The target was an acyl carrier protein from Streptomyces: MMHAFEERIAKVLSTDFEITPDAVDSDVTLALLKFDSLTLVELALVLEKEFGITVEEGELTDTMTIGDTAALVAAKGTAVR

The starting binder was an antibody Fv: VH: QVQLVQSGAEVKKPGSSVKVSCKASGGSINSGAVSWVRQAPGQGLEWMGWIFTSLDSTNYAQKFQGRVIITADESSNTAYMELNSLKSEDTAVYYCAKKISYFWSEDYDDDDSRKEIWGQGTMVTVSS VL: DIVLTQTPLSLPVSLGDQASISCRSSQSSLQSFASHYLHWYLQKPGQSPKLLIYKVSNRASGVPDRFSGSGSGTDFTLKISRVEAEDLGVYFCSQNLGNLAITFGAGTKLELK

Predicted structure:
């Protein structure tokens, strides 16, 4: 289940943000991918659209890993009714 | 299959430097991070640092900051760890290790599980 | 500076015994949600370490289901339901820091009585 969310996040990163597949790994932080504040906002918007969730200000930070991002998305998908 | 083959054992004098190589085959050194870990005789494991070649990024353990240089050469598919100003305490087996990501696997049954590949180790002896 | 404390440092067993190894972290997860990057490795004599368990409870490729990991916060456990001869060696826990820095516990030697 969590692998499926990580895989979808990885696809978003490679297709919408042009991140090389070689750089996509669960332990890689968004800061290592050189995400700045504008790119974090863009990522939040893409995640909201892709997963039907709401990402609050400050919930997505560049210290989060790809795995952390997937966990955030999974937790919000489960909580949404 | 991915394999990591390291350079041979070395004997060094205090104050000198050593550079250990780690050649990947069956996969790219550029994919994911390559970590370096050492183990002094009869002791535990000690992480030294990693390189993410595709991101041109390195990270070193604080203990080795300023003495260790980790690099990679994509054309030879080889990573390197250089340790400078050697002391007798640096006598250890030095390992490279690499995580194999499951993100891009098409074989769901076998590739849902994380894999790591370790080199065979390189003994570095520092003696006067 | 995270310190991982493993207990016991030596664990004598008979084949077929259940074994339990503890790893305690001096610091809980660095993230606000469950980013617990605690892993377990086995190193047999004369061999490189091999990954057994990643992210607390997930078995690595090829690891038998007699191995299980559990824990949360600062306290983590590796269990072996029925020790076999191939399980003997030194077990290490490791934990990633938020900047992907890694630390290892001192090791637990699983050995025959």
């Amino acid at each position: 289940m969590m692998h499926a969310f990580e895989e979808r996040i990885a696809k978003v990163l490679s297709t919408d943000f042009e991140i090389t597949p070689d750089a996509v790994d669960s332990d890689v932080t968004l800061a290592l991918l050189k995400f700045d504040s504008l790119t974090l906002v863009e990522l939040a918007l893409v995640l909201e659209k892709e997963f039907g969730i709401t990402v609050e200000e400050g919930e997505l930070t560049d210290t989060m890993t790809i795995g952390d991002t997937a966990a955030l998305v999974a937790a919000k998908g489960t909580a949404v009714r | 299959q991915v394999q990591l083959v390291q350079s041979g054992a070395e004997v060094k004098k205090p104050g000198s430097s050593v550079k250990v190589s780690c050649k990947a085959s069956g996969g790219s050194i550029n994919s994911g991070a390559v970590s370096w870990v050492r183990q002094a005789p009869g002791q535990g494991l000690e992480w030294m640092g990693w390189i993410f070649t595709s991101l041109d990024s390195t990270n070193y353990a604080q203990k080795f900051q300023g003495r260790v240089i980790i690099t990679a050469d994509e054309s030879s598919n080889t990573a390197y760890m250089e340790l400078n100003s050697l002391k007798s305490e640096d006598t250890a087996v030095y390992y490279c290790a690499k995580k194999i990501s499951y993100f891009w696997s098409e074989d769901y049954d076998d590739d849902d599980s994380r894999k790591e590949i370790w080199g065979q180790g390189t003994m570095v002896t520092v003696s006067s | 500076d995270i310190v991982l404390t493993q207990t016991p440092l030596s664990l004598p067993v008979s084949l077929g015994d259940q074994a339990s190894i503890s790893c305690r972290s001096s610091q809980s997860s660095l993230q606000s949600f469950a980013s617990h990057y605690l892993h377990w490795y086995l190193q047999k004599p004369g061999q490189s370490p091999k990954l057994l368990i990643y992210k607390v409870s997930n078995r690595a490729s090829g690891v038998p289901d007699r191995f299980s990991g559990s824990g949360s916060g600062t306290d983590f456990t590796l269990k072996i339901s029925r020790v076999e001869a191939e399980d003997l060696g030194v077990y290490f826990c490791s934990q990633n820091l938020g900047n992907l820095a890694i630390t290892f516990g001192a090791g637990t030697k699983l050995e025959l009585k």

Binder residues are marked HC (heavy chain) or LC (light chain) and numbered sequentially along each chain. Unmarked residues belong to the target.

The site centred on an acidic loop, where HC Lys99 formed salt bridges with Asp25 and Asp27, and HC Arg114 with Asp27. Nearby, CDR-H2 covered the hydrophobic Ala23, Val28, Leu32 and Leu33. CDR-H3 reached the helix bearing Glu6 and Ala10, while CDR-L1 met the helix bearing Asp68. Every structure, gain, loss and tie described here was computed rather than measured. Each mutant was compared with its parent, the best design up to that point.

## Mutant 1

HC L55F enlarged a leucine touching Ala23, Leu32 and Leu33, and LC F33L removed a ring lying against Met64, Asp68, Ala71 and Leu72. The mutant was a poorer predicted binder. It could not be placed reliably on the target, though either swap may have spoiled a hydrophobic fit.

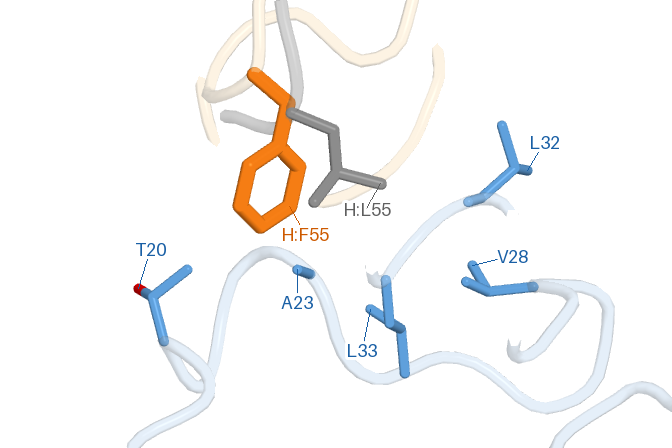
HC L55F overlaid on the parent's pose near Ala23, Leu32 and Leu33, with the old side chain gray, the new orange and target residues blue. Only one of the repeated predictions is pictured each time, with dashes for its possible hydrogen bonds; the discussion ignores those that don't recur across predictions.

## Mutant 2

HC I100V shortened a residue with no consistent target contact, while LC F33Y added a hydroxyl to the ring against Ala71 and Leu72. A poorer predicted binder resulted, with an uncertain pose. The hydroxyl may have been costly to bury.

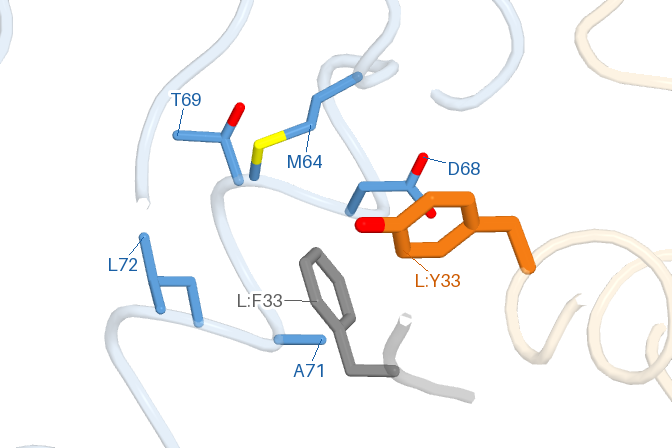
LC F33Y overlaid on the parent's pose near Met64, Ala71 and Leu72.

## Mutant 3

HC F103W expanded a ring contacting Glu6, Ala10 and Val24 through Ser26, and LC Y54I replaced a framework residue that grazed His3. Predicted binding was essentially unchanged, so the parent stayed. No dependable pose showed how the tryptophan fitted.

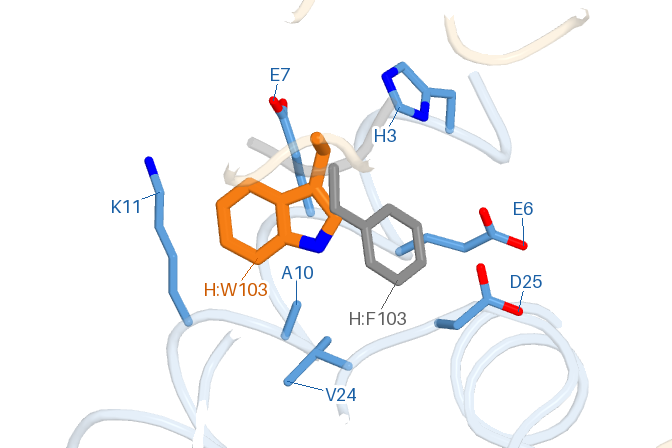
HC F103W beside Glu6, Ala10, Val24 and Asp25.

## Mutant 4

HC G32N replaced a glycine whose backbone hydrogen-bonded to that of Asp22. HC S54A removed the hydroxyl from a serine skimming Thr20, Asp22 and Ala23. This was a better predicted binder, and both mutations were carried forward.

HC Asn32 rested against Asp25 and hydrogen-bonded to it, while HC Ala54 settled against Asp22. An amide is a good donor for a carboxylate, and a methyl is easier to bury than a hydroxyl, so either could have helped.

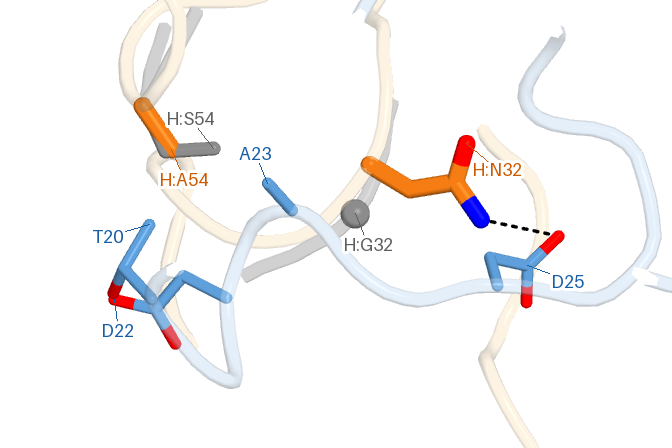
HC G32N and HC S54A near Asp22, Ala23 and Asp25.

## Mutant 5

HC D112Q neutralized a residue that brushed His3, and LC G98R put a long cation where glycine had lightly touched Asp27 and Thr29. The pair made a poorer predicted binder. HC Gln112 held no lasting contact, and LC Arg98 lay against Thr63 without forming a salt bridge, perhaps adding bulk for little return.

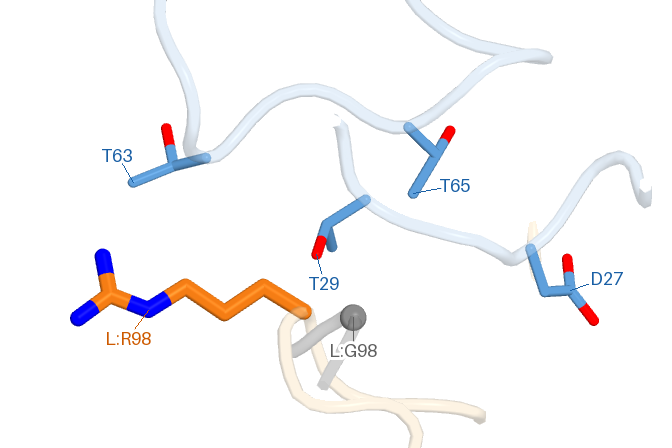
LC G98R near Asp27, Thr29 and Thr63.

## Mutant 6

HC S101Y replaced a serine hydrogen-bonded to Asp25, and HC F103D replaced the ring against Glu6, Glu7 and Val24 through Ser26. The result was a far poorer predicted binder with no trustworthy pose. The acidic surroundings probably repelled the new carboxylate, and tyrosine may have disrupted the bond to Asp25.

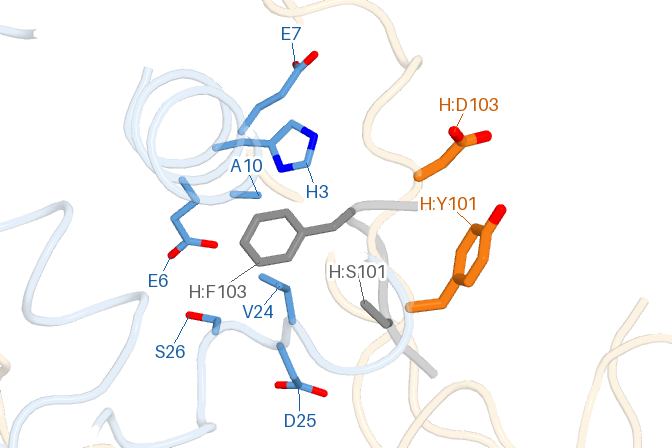
HC S101Y and HC F103D near Glu6, Glu7 and Asp25.

## Mutant 7

HC L55T put a small polar residue where leucine had covered Ala23, Leu32 and Leu33. HC F103L made the side chain beside Glu6 and Val24 aliphatic. Together they gave a much poorer predicted binder, whose placement was unresolved. Lost hydrophobic cover was plausible, but neither mutation was tested alone.

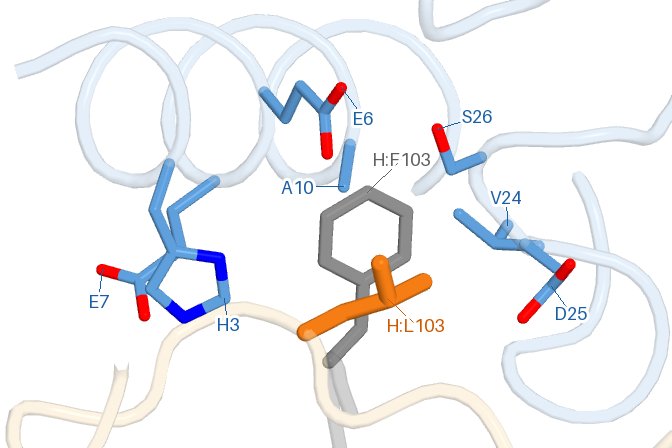
HC F103L overlaid on the parent's pose near Glu6, Val24 and Asp25.

## Mutant 8

HC S31Y enlarged a serine that just reached Asp22, while HC R114N replaced the arginine paired with Asp27. This mutant was a far poorer predicted binder. Its contacts were uncertain, but asparagine lacks the charge for a salt bridge, which likely mattered.

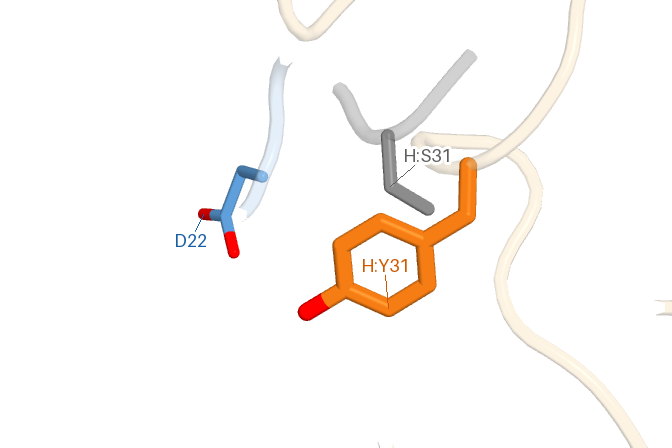
HC S31Y beside Asp22.

## Mutant 9

HC L55Y replaced the leucine over Leu32 and Leu33, and LC Y37F removed the hydroxyl from a tyrosine hydrogen-bonded to Thr65 and Asp68. A much poorer predicted binder emerged, without a reliable pose. Crowding at the leucine patch or the loss of a polar partner for Asp68 could have been responsible.

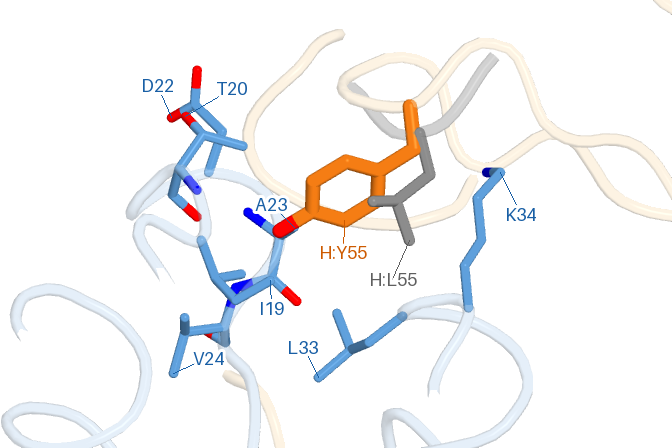
HC L55Y overlaid on the parent's pose near Ala23, Leu33 and Lys34.

## Mutant 10

HC R114L exchanged the arginine bridging to Asp27 for a hydrophobic residue, and LC G98S added a small side chain at the fringe of Asp27 and Thr29. The mutant proved a far poorer predicted binder. Although its geometry was unclear, the missing positive charge was again a likely cause.

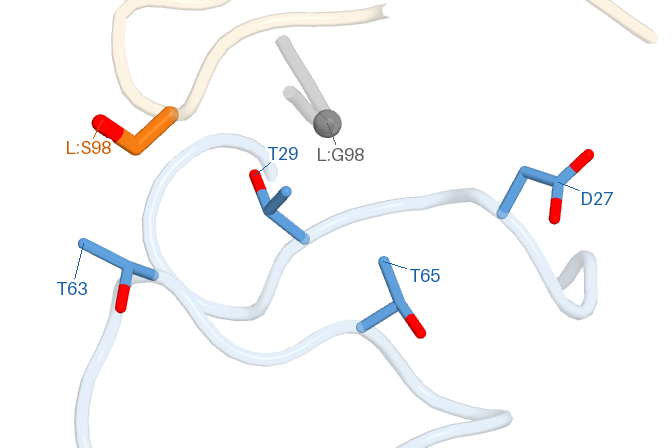
LC G98S overlaid on the parent's pose near Asp27 and Thr29.

## Mutant 11

HC F52L removed a ring seated on Ala23, Val28 and Leu32, and LC F33Y altered the ring against Met64, Asp68 and Ala71. This was a much poorer predicted binder, with no clear placement. The drop exceeded that of mutant 2, which shared LC F33Y, hinting that HC Phe52 mattered, although the parents differed.

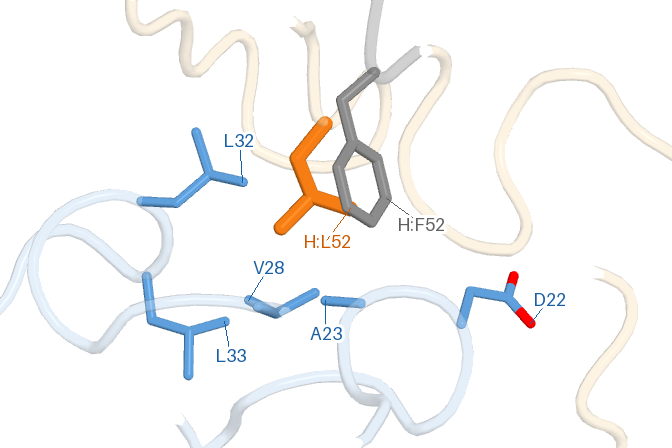
HC F52L near Ala23, Val28 and Leu32.

## Mutant 12

HC W104I replaced a tryptophan that touched Ala10, Pro21 and Val24 and hydrogen-bonded to the Pro21 backbone. LC F33R introduced charge where the ring had met Met64, Asp68 and Ala71. The combination was a poorer predicted binder. Its pose was doubtful, but isoleucine offers neither the indole's breadth nor its NH donor, which may have contributed.

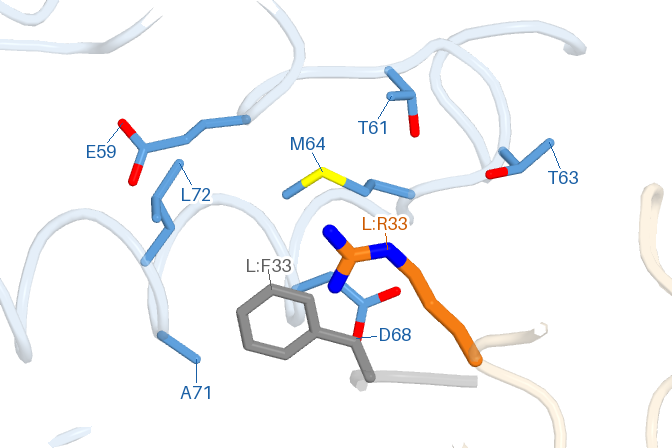
LC F33R overlaid on the parent's pose near Met64, Asp68 and Ala71.

## Mutant 13

HC F103I substituted a branched side chain for the ring against Glu6, Glu7 and Val24 through Ser26. LC Y37R replaced the tyrosine bonded to Thr65 and Asp68. The mutant was a better predicted binder and became the parent.

HC Ile103 contacted Glu6, Ala10, Val24 and Asp25, and LC Arg37 formed a salt bridge with Asp68. Elsewhere, HC Tyr102 gained a backbone hydrogen bond to His3, and HC Trp104 reached Lys11. Charge pairing and repacking of CDR-H3 may both have helped.

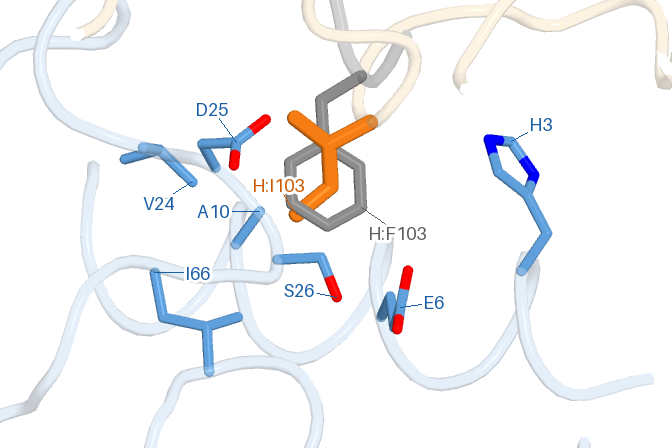
HC F103I near Glu6, Ala10, Val24 and Asp25.

## Mutant 14

HC A54W greatly enlarged the residue against Asp22 and Ala23, while HC W104Q replaced the indole spanning Ala10, Lys11, Pro21 and Val24. They produced a far poorer predicted binder that could not be positioned with confidence. The first mutation may have overfilled a tight space, and the second may have left a broad surface uncovered.

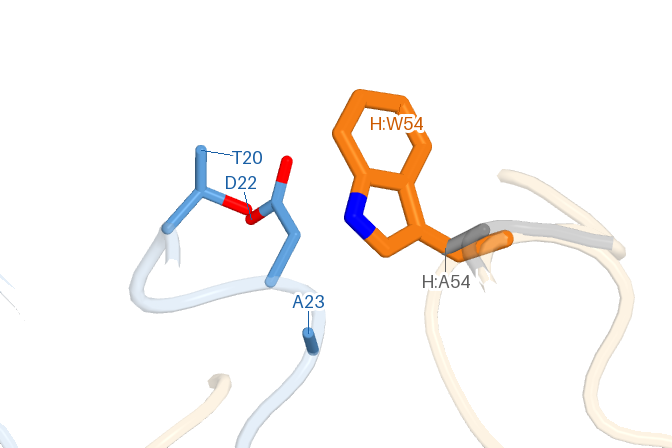
HC A54W near Thr20, Asp22 and Ala23.

## Mutant 15

LC A34G trimmed an alanine that grazed Asp68, and LC N99L replaced an asparagine with no stable target contact. This was a far better predicted binder, and both mutations were kept.

Neither new residue touched the target consistently, although neighbouring LC Gly98 gained a backbone hydrogen bond to Asp27. The loops may have settled differently, but the contacts alone did not explain so large a gain.

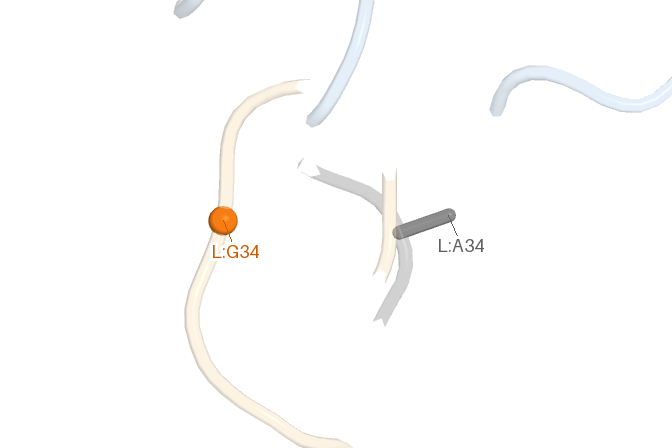
LC A34G, with the parent overlaid on the mutant's pose and no target residue close enough to draw.

## Mutant 16

HC S101F replaced the serine hydrogen-bonded to Asp25 and the Val24 backbone, and HC R114G removed the side chain paired with Asp27. The outcome was a much poorer predicted binder.

HC Phe101 touched Asp25 without hydrogen bonding, and HC Gly114 made no persistent contact. LC Lys55 gained a hydrogen bond to Ser26, but HC Phe52 lost Leu32, HC Leu55 lost Leu33, and LC Gly98 lost its bond to Asp27. Removing polar anchors seemingly loosened the wider interface.

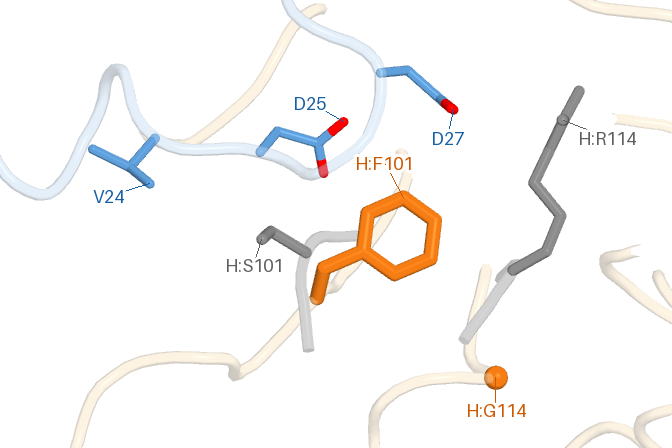
HC S101F and HC R114G near Val24, Asp25 and Asp27.

## The final design

Mutant 15 was the best overall, a far better predicted binder than the start, with a confidently modelled interface. It carried HC G32N, S54A and F103I, together with LC A34G, Y37R and N99L.

Final sequence: VH: QVQLVQSGAEVKKPGSSVKVSCKASGGSINSNAVSWVRQAPGQGLEWMGWIFTALDSTNYAQKFQGRVIITADESSNTAYMELNSLKSEDTAVYYCAKKISYIWSEDYDDDDSRKEIWGQGTMVTVSS VL: DIVLTQTPLSLPVSLGDQASISCRSSQSSLQSFGSHRLHWYLQKPGQSPKLLIYKVSNRASGVPDRFSGSGSGTDFTLKISRVEAEDLGVYFCSQNLGLLAITFGAGTKLELK

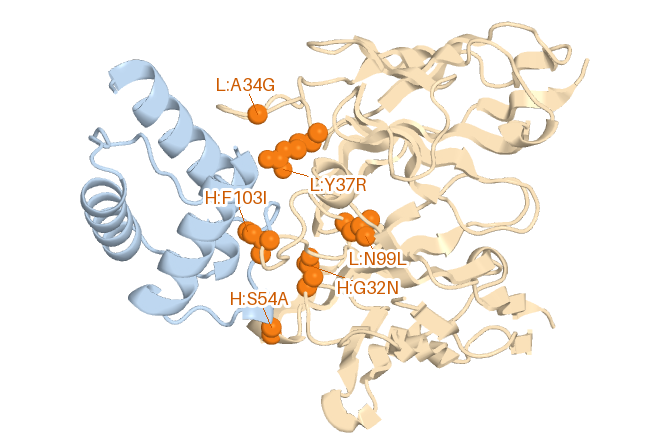
The final complex, with the target pale blue, the binder pale orange and side chains that differ from the start as orange spheres.

The predictions favored positive charges and hydrogen-bond donors facing the target's aspartates: HC Lys99 and HC Arg114 at the Asp25/Asp27 loop, the compact HC Asn32 and HC Ser101 beside Asp25, and LC Arg37 at Asp68. Around these they favored well-fitted hydrophobic residues: HC Trp50, HC Phe52 and HC Leu55 over the Leu32 patch, HC Ile103 and HC Trp104 against Ala10 and Val24, and LC Phe33 against Ala71 and Leu72. Small residues suited HC position 54 and LC position 98, and LC Gly34 with LC Leu99 helped as a pair, apparently indirectly.

Since mutations always came in pairs, the cautions for single positions remained inferences. The predictions argued against removing the charge of HC Arg114, replacing HC Trp104, putting an acid at HC position 103, adding bulk at HC positions 54 and 101 or LC position 98, and changing the size or polarity of HC Phe52, HC Leu55 or LC Phe33.